Engineer: The target is a DUF4177 domain-containing protein, with this sequence: MKNLFISLAIVLFSFLETNAQVEYKIVTSVESIVPSGLGRSRMISANEEKNYKDFTSTQTKEDRSRNKSKRDEIRVKDFDETKLLNFYNLSGIRFQNIAANDALMTSKINTMAKEGWELAFVTSAVESEAGKDDGKGIFITRYIFKRNKQ

The starting minibinder is: PSPEEKAEIREDLRENFRQSPQDVPNDEASIERLIRKALKATKLYGFSDDEAFDLLTTVFDEKTVRKVFAQ

Folding the sequences together gives this model.
Amino acid sequence: MKNLFISLAIVLFSFLETNAQVEYKIVTSVESIVPSGLGRSRMISANEEKNYKDFTSTQTKEDRSRNKSKRDEIRVKDFDETKLLNFYNLSGIRFQNIAANDALMTSKINTMAKEGWELAFVTSAVESEAGKDDGKGIFITRYIFKRNKQ
Amino acid sequence: PSPEEKAEIREDLRENFRQSPQDVPNDEASIERLIRKALKATKLYGFSDDEAFDLLTTVFDEKTVRKVFAQ
């Protein structure tokens, strides 16, 4: 009889793990690396949910139609925008600006953690013109958070 | 870039320059070099000559900016 109770508890525990759902949230930072401190730097997160299926078409041999949704239907109008600093000022690279952005992103990660979000993935990329003059450039980072749904 | 973007960039550059007095050069040749570098960068970014002049004179002495523009 004792082994039956232990076995039942193990099975019930396994059911609880199987029924857990995960949700994700993406936060993106864009930081200007344009010389002389030009451009704008921001950390962005959407406050609106979208269903990607509303903007999706399936391409097949029999049907090559593209999704005809207007650009306004995809746009998000309710989002958080956190001001960040650019990597450069007029005198050159400004490390204090980088430290300030790190402090703001750390504050965001800690705030997300208080709300149950775990940082699952981080990825970054740079866009910069190679060659003679680099009049544009951004450093972009995506922070991918996850948490268990209730 | 929009007029609102250019205005924000102007204010941000003013703030950054005021907050970094130790990084500001003391000699005229170094200041002129910074102005030339910034002028090139503003034009590549999409500022007109007039917009670049207005931006640079909020940070640098107008006489020095005019000297660089005359070259």

Analyst: All structures and changes in binding here are predictions, not measurements.

Engineer: The first step is Leu34Lys/Thr42Phe in the binder's helix 2, where Leu34 rests against target Ser91 and Thr42 against target Leu38. What happens?

Analyst: Predicted affinity is lower, and no reliable bound pose emerges. A new charge or a bulky ring may fit poorly against these target loops. The starting design remains the parent.

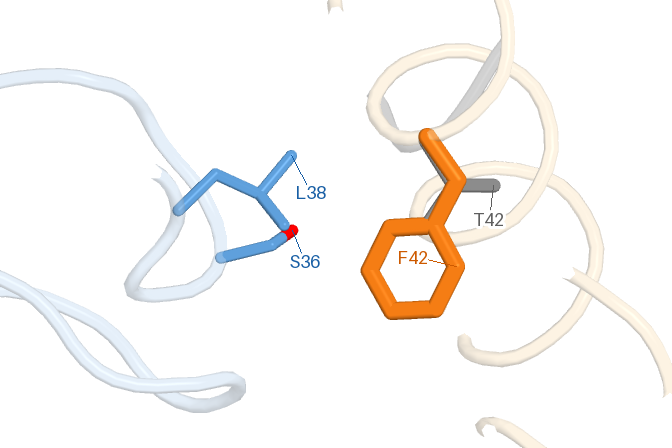
Thr42Phe beside target Ser36 and Leu38, with the old side chain gray, the new one orange and target residues blue. Here and below, any dashes link polar atoms that lie close in one sampled model; the discussion ignores those that don't recur across predictions.

Engineer: What about Glu8Asp/Asn16Leu/Ala41Ile? Glu8 forms salt bridges with target Arg40 and Arg42, Asn16 meets target Asn89, and Ala41 grazes target Pro35, Ser36 and Leu38.

Analyst: It ranks lower, with its placement uncertain. Aspartate keeps the charge but shortens the reach, leucine cannot make side-chain hydrogen bonds, and isoleucine needs more room. Any of these could matter.

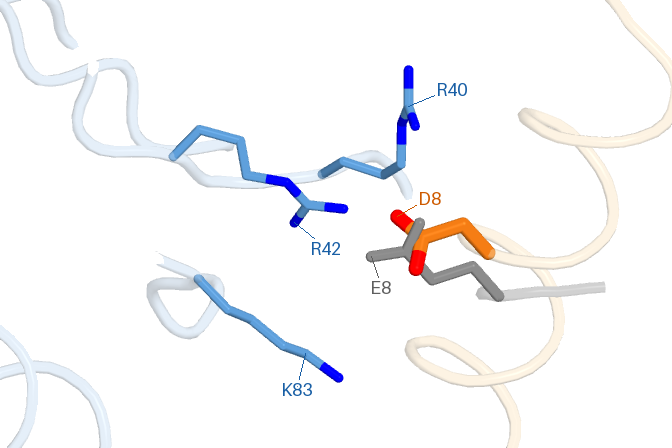
Glu8Asp laid onto the parent's pose, with target Arg40, Arg42 and Lys83.

Engineer: Asn16His/Tyr45Met changes the binder's contact with target Asn89, plus the tyrosine lying against target Val34, Leu38 and Gly39. How does it fare?

Analyst: Predicted binding is far weaker. Flexible methionine may cover that nonpolar patch poorly, but there is no dependable pose, and the histidine could equally be responsible.

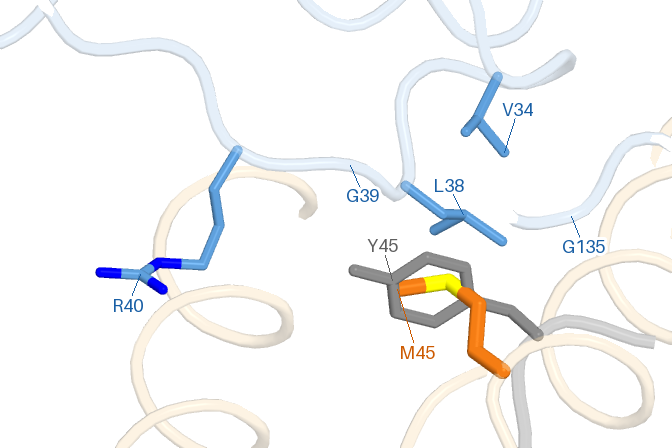
Tyr45Met with target Val34, Leu38 and Gly39.

Engineer: And Lys37His/Phe60Glu? Lys37 only brushes target Ser36, while Phe60, in a binder loop, sits against target Leu90.

Analyst: The pair is predicted to be strongly deleterious, and the complex is unresolved. A plausible cost is putting a carboxylate, which prefers water, where a ring covers the target's leucine.

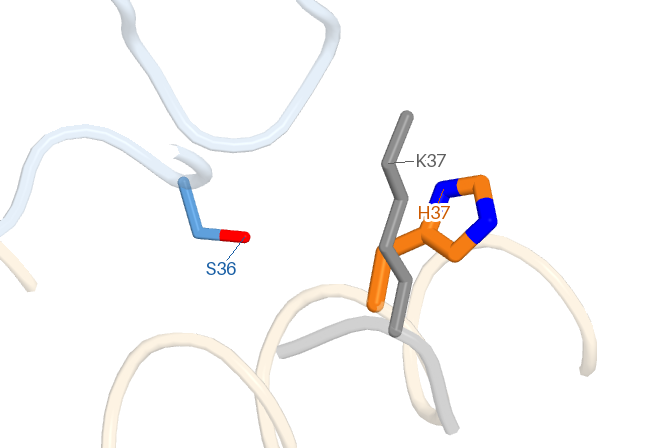
Lys37His overlaid on the parent's pose near target Ser36.

Engineer: Next is Asn16His/Ala41Val/Leu44Ser. Asn16 touches target Asn89, Ala41 skims the target loop around Ser36, and Leu44 contacts target Asp133 and Gly135.

Analyst: This is expected to be a weaker binder. His16 hydrogen-bonds to the target's Ser36 backbone and meets its Gly37 and Asn89. Val41 settles against target Leu38, which Ser44 hardly reaches. The binder shifts, so its Asp12 pairs with target Arg40 and Arg42, while its Glu5 loses target Arg40 and its Ile9 leaves target Leu38. The gains apparently do not repay the losses.

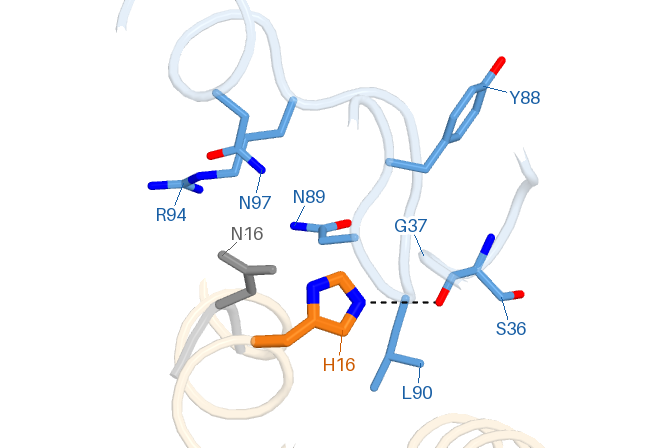
Asn16His among target Ser36, Gly37 and Asn89.

Engineer: What does Leu34Tyr/Ala41Ser/Tyr45Phe do? Leu34 contacts target Ser91, Ala41 lies near target Leu38, and Tyr45 covers target Val34, Leu38 and Gly39.

Analyst: It ranks far lower and has no trustworthy pose. Extra bulk at binder position 34, a polar group beside the target's leucine and the missing hydroxyl at binder position 45 are all possible causes.

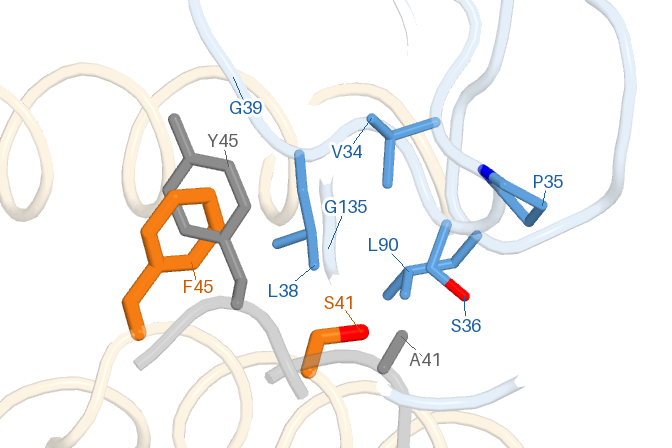
Tyr45Phe and Ala41Ser with target Val34, Ser36, Leu38 and Gly39.

Engineer: Consider Glu8Gln/Leu13Phe/Leu34Met. Glu8 pairs with target Arg40 and Arg42, Leu13 touches target Gly37 and Leu90, and Leu34 meets target Ser91.

Analyst: Predicted affinity is lower, with no clear binding mode. Neutral glutamine cannot form salt bridges, and phenylalanine may crowd the space between the target's loops.

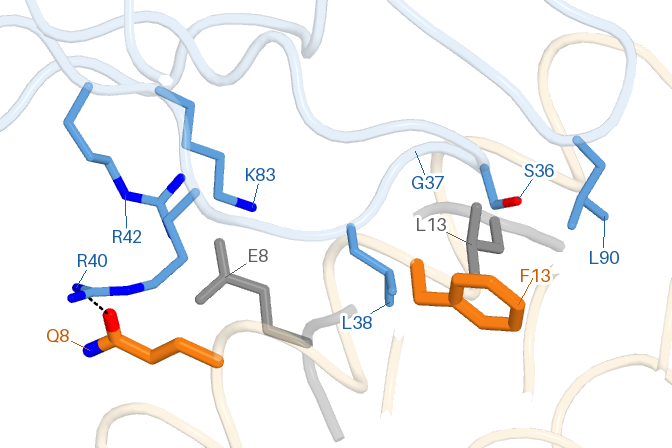
Leu13Phe and Glu8Gln with target Gly37, Arg40, Arg42 and Leu90.

Engineer: How about Phe17Trp/Glu32Met? Phe17, in helix 1, leans on target Leu90, and Glu32 has no lasting target contact.

Analyst: Predicted binding is stronger, and this becomes the parent. Trp17 keeps target Leu90 and hydrogen-bonds to the target's Ser36 backbone, while Met32 stays off the interface. The pose shifts: binder Asp12, Asn16 and Gln19 gain target Arg40, the Gly37 backbone and Arg94, respectively, as binder Glu5 and Ile9 lose target Arg40 and Leu38. An indole offers both a nonpolar face and a hydrogen-bond donor, a likely explanation, although Met32 may contribute.

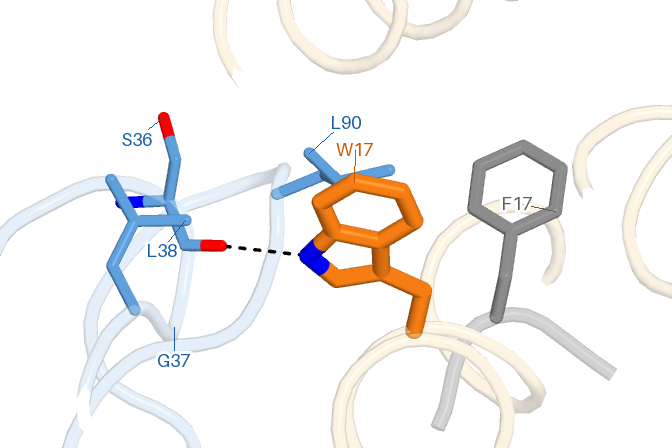
Phe17Trp with target Ser36, Gly37, Leu38 and Leu90.

Engineer: Then comes Trp17Ser/Ser20Trp/Leu34Phe. All three binder residues touch target Leu90. Trp17 also bonds to target Ser36, Ser20 bonds to target Asn89 and the Leu90 backbone, and Leu34 meets target Ser91.

Analyst: Predicted affinity is much lower, and the binder cannot be placed reliably. The substitutions probably disrupt the enclosure around target Leu90, removing a large ring at one point and adding bulk at others.

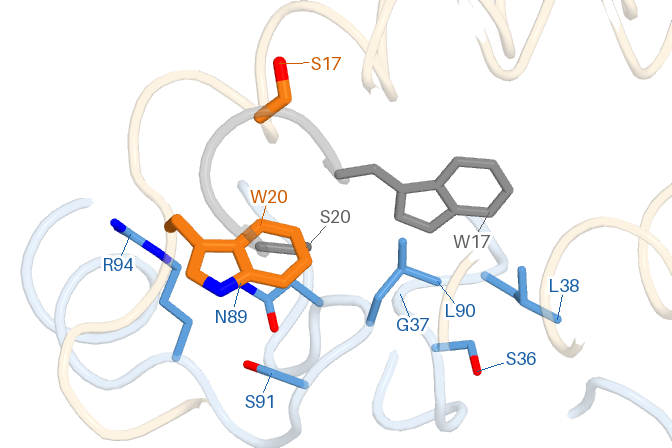
Ser20Trp and Trp17Ser superimposed on the parent's pose, with target Ser36, Asn89 and Leu90.

Engineer: What of Gln19Ile/Asp23Ala? Gln19 lies against target Arg94, and Asp23 forms a salt bridge with that arginine and a hydrogen bond with target Asn89.

Analyst: That is expected to be a far weaker binder. Its pose is uncertain, but neither new side chain can offer a charge or hydrogen bond, which probably suits this polar patch badly.

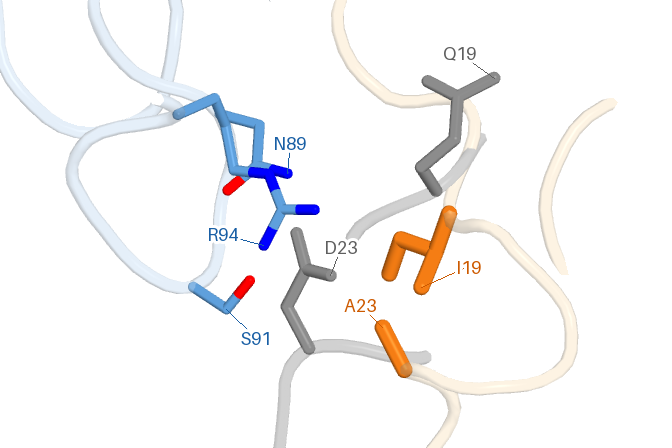
Asp23Ala and Gln19Ile with target Asn89, Ser91 and Arg94.

Engineer: And Asn16Ser/Asp23Lys/Leu34Ser? Asn16 bonds to the target's Gly37 backbone and touches its Asn86, Asp23 holds target Asn89 and Arg94, and Leu34 contacts target Leu90 and Ser91.

Analyst: It ranks lower. Ser16 just grazes target Asn89, and Lys23 and Ser34 make no persistent contact. In the shifted pose, binder Asp12 trades target Arg40 for Lys83, and binder Gln19 loses target Arg94. The serines may be too short, and that arginine may repel the lysine.

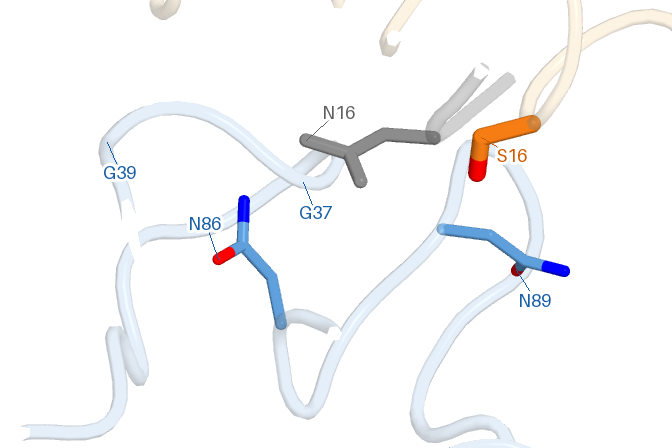
Asn16Ser with target Gly37, Asn86 and Asn89.

Engineer: Take Ile9Thr/Asp23Gly/Leu34Phe. Ile9 scarcely reaches target Arg40, Asp23 engages target Asn89 and Arg94, and Leu34 adjoins target Leu90 and Ser91.

Analyst: The step is predicted to be strongly deleterious, leaving no credible pose. Glycine removes the carboxylate and may loosen helix 1, though its effect cannot be separated from the others.

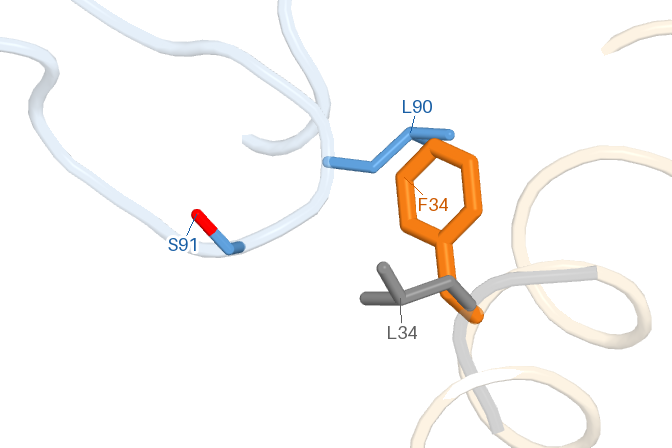
Leu34Phe laid onto the parent's pose beside target Leu90 and Ser91.

Engineer: What happens with Ile9Gln/Asp23Trp/Ala38Ile? It alters the same light contact with target Arg40 and polar links to target Asn89 and Arg94, plus an alanine against target Leu90.

Analyst: Predicted binding is much weaker, and the geometry is in doubt. Tryptophan cannot replace the salt bridge, and isoleucine may take up room that the target's leucine needs.

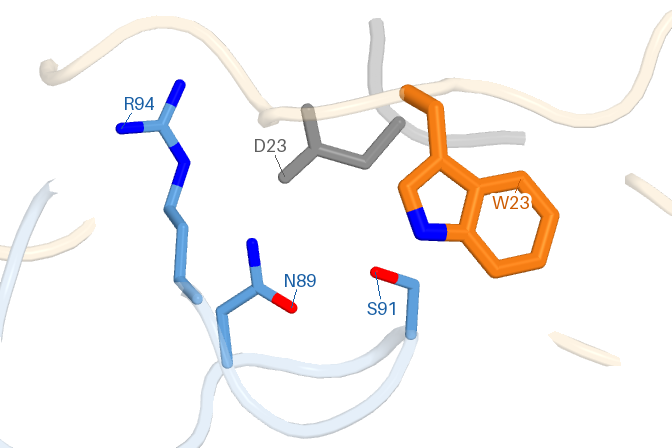
Asp23Trp overlaid on the parent's pose, with target Asn89, Ser91 and Arg94.

Engineer: How does Ile9Leu/Ala38Ser/Tyr45Lys compare? Ile9 brushes target Arg40, Ala38 meets target Leu90, and Tyr45 rests on target Leu38 while bonding to the Gly39 backbone.

Analyst: It ranks far lower, without a dependable complex. Serine and lysine both bring polar groups toward target leucines, which may spoil the nonpolar packing.

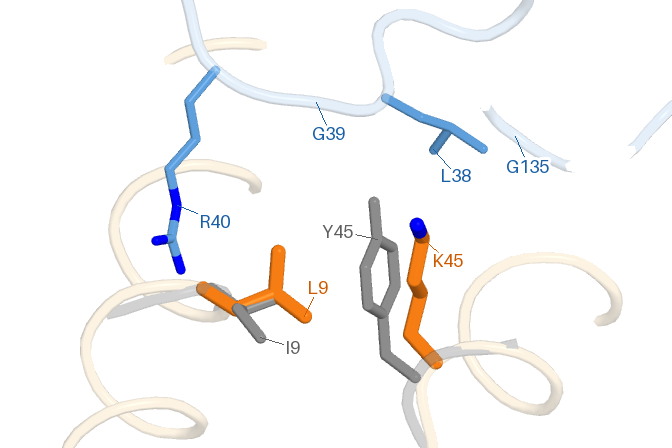
Tyr45Lys and Ile9Leu superimposed on the parent's pose, with target Leu38, Gly39 and Arg40.

Engineer: Next is Ser30Thr/Leu44Ser/Tyr45Ile, all in helix 2. Ser30 has no stable target contact, Leu44 skims target Leu38, and Tyr45 contacts target Leu38 and the Gly39 backbone.

Analyst: This is predicted to be beneficial, and all three substitutions enter the parent. Ile45 keeps target Leu38 but loses the backbone hydrogen bond, Ser44 still only skims that leucine, and Thr30 stays clear. Binder Asn16 gains target Asn89, while binder Glu8 approaches the like-charged target Glu81. These contacts do not readily explain the improvement.

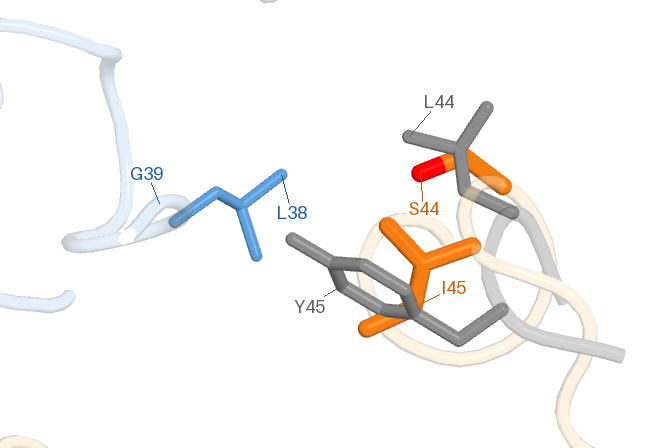
Tyr45Ile and Leu44Ser with target Leu38 and Gly39.

Engineer: What about Trp17Phe/Asn26Asp/Ile45Tyr? Trp17 links the target's Ser36 backbone and Leu90, Asn26 is in a binder loop off the interface, and Ile45 touches target Leu38.

Analyst: Predicted affinity is far lower, with no settled pose. Two substitutions restore starting residues, which suggests that Trp17, Ile45 or both matter, although the new charge on Asp26 could also hurt.

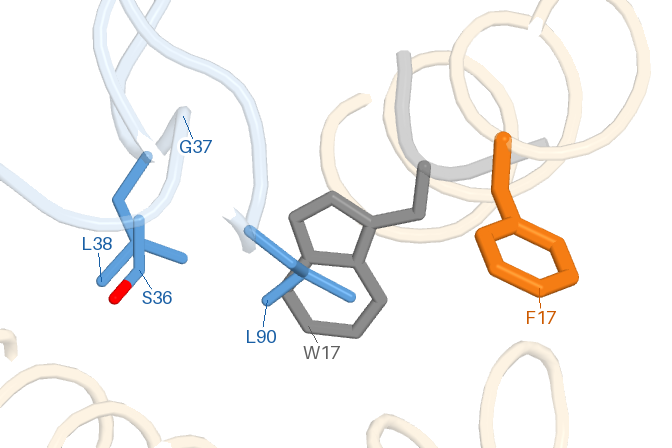
Trp17Phe with target Ser36, Leu38 and Leu90.

Engineer: And Ile9Tyr/Gln22Glu? Both positions are in helix 1, and neither keeps a target contact in this parent.

Analyst: It is expected to be a much weaker binder. Tyr9 hydrogen-bonds to the target's Gly39 backbone and lies against Gly39 and Arg40, but Glu22 finds no partner. Binder Glu8 loses its salt bridge to target Arg42, Gln19 its contact with target Arg94, and Ser20 its hydrogen bond to target Asn89. Those losses may outweigh the gain.

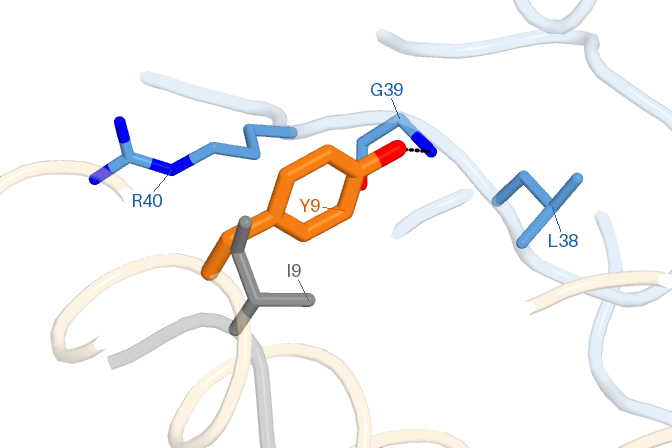
Ile9Tyr with target Leu38, Gly39 and Arg40.

Engineer: From the same parent, what does Ile9Tyr/Pro21Leu/Gln22Glu do? Like the other two, Pro21 sits in helix 1 without a lasting target contact.

Analyst: It ranks higher and becomes the parent. Tyr9 makes the same contacts as in the previous step, but Glu22 now forms a salt bridge with target Arg94, and binder Gln19 hydrogen-bonds to target Asn89 and Asn97. Binder Glu8 leaves target Arg42 and Glu81, and binder Ser20 touches target Asn89 instead of bonding to it. Only Pro21Leu separates these two steps, yet Leu21 stays off the target. Replacing proline probably lets the helix present the neighboring side chains better.

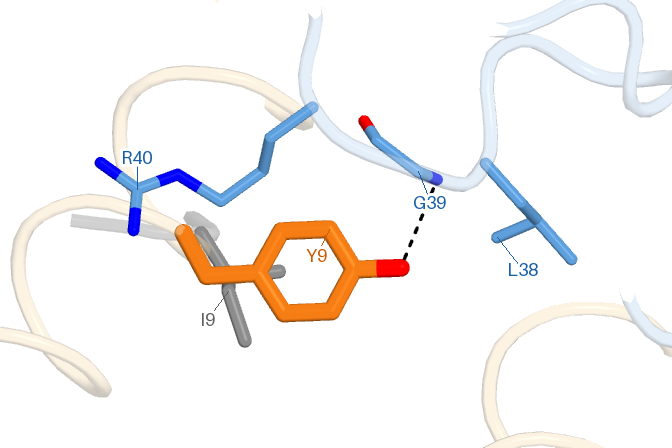
Ile9Tyr beside target Leu38, Gly39 and Arg40.

Engineer: How about Gln19Trp/Ser20Val/Lys37Trp? Gln19 engages target Asn89, Arg94 and Asn97. Ser20 and Lys37 both touch target Leu90 and hydrogen-bond to its backbone.

Analyst: Predicted binding is far weaker, and no convincing pose remains. Larger, mostly nonpolar side chains probably sacrifice hydrogen bonds and crowd the target loop.

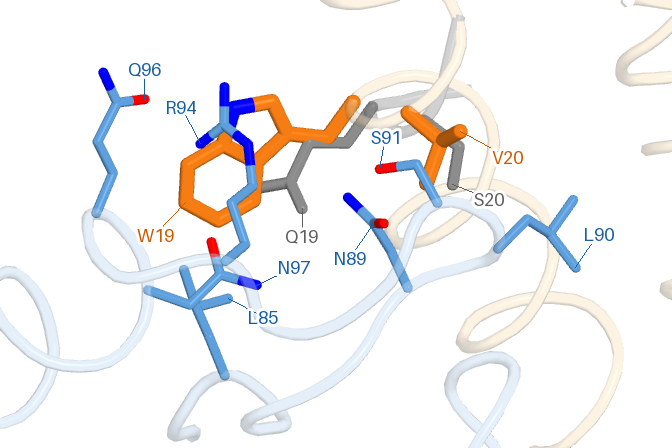
Gln19Trp and Ser20Val laid onto the parent's pose, with target Asn89, Leu90, Arg94 and Asn97.

Engineer: Which design is best overall?

Analyst: The one carrying Ile9Tyr/Phe17Trp/Pro21Leu/Gln22Glu/Ser30Thr/Glu32Met/Leu44Ser/Tyr45Ile. It ranks far higher than the start and has a confidently predicted interface. Its sequence is: PSPEEKAEYREDLRENWRQSLEDVPNDEATIMRLIRKALKATKSIGFSDDEAFDLLTTVFDEKTVRKVFAQ

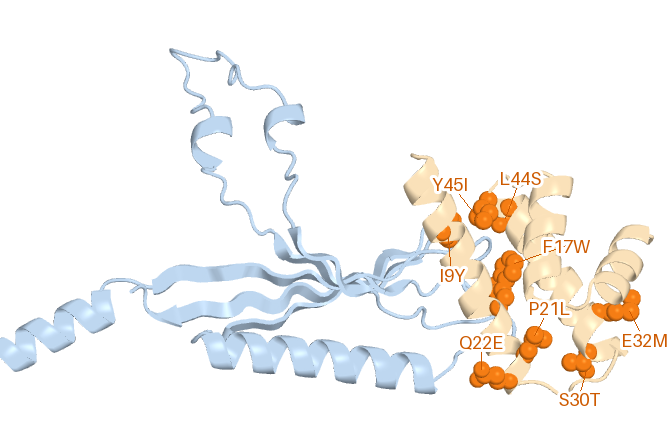
The final complex, with the target pale blue, the binder pale orange and side chains that differ from the start as orange spheres.

Engineer: What does this target want from a binder?

Analyst: The predictions favor nonpolar cover for two target leucines. Binder Trp17, Leu34, Ala38 and Phe60 surround target Leu90, while binder Leu13, Ala41 and Ile45 meet target Leu38. They also favor hydrogen bonds to the target's loop backbone, made by binder Tyr9, Asn16, Trp17, Ser20 and Lys37.

The target's arginines are matched by acids: binder Glu8 and Asp12 at the Arg40 and Arg42 patch, and binder Glu22 and Asp23 at Arg94. Binder Gln19 supplies an amide for target Asn89 and Asn97, and alongside Tyr9 and Glu22, leucine is favored over proline at binder position 21.

The predictions disfavor designs that put charged groups in place of the leucine cover, enlarge binder positions 20, 38 or 41, or replace binder Asn16, Asp23 or Leu34. Because those substitutions come in combinations, each warning about a single position remains an inference.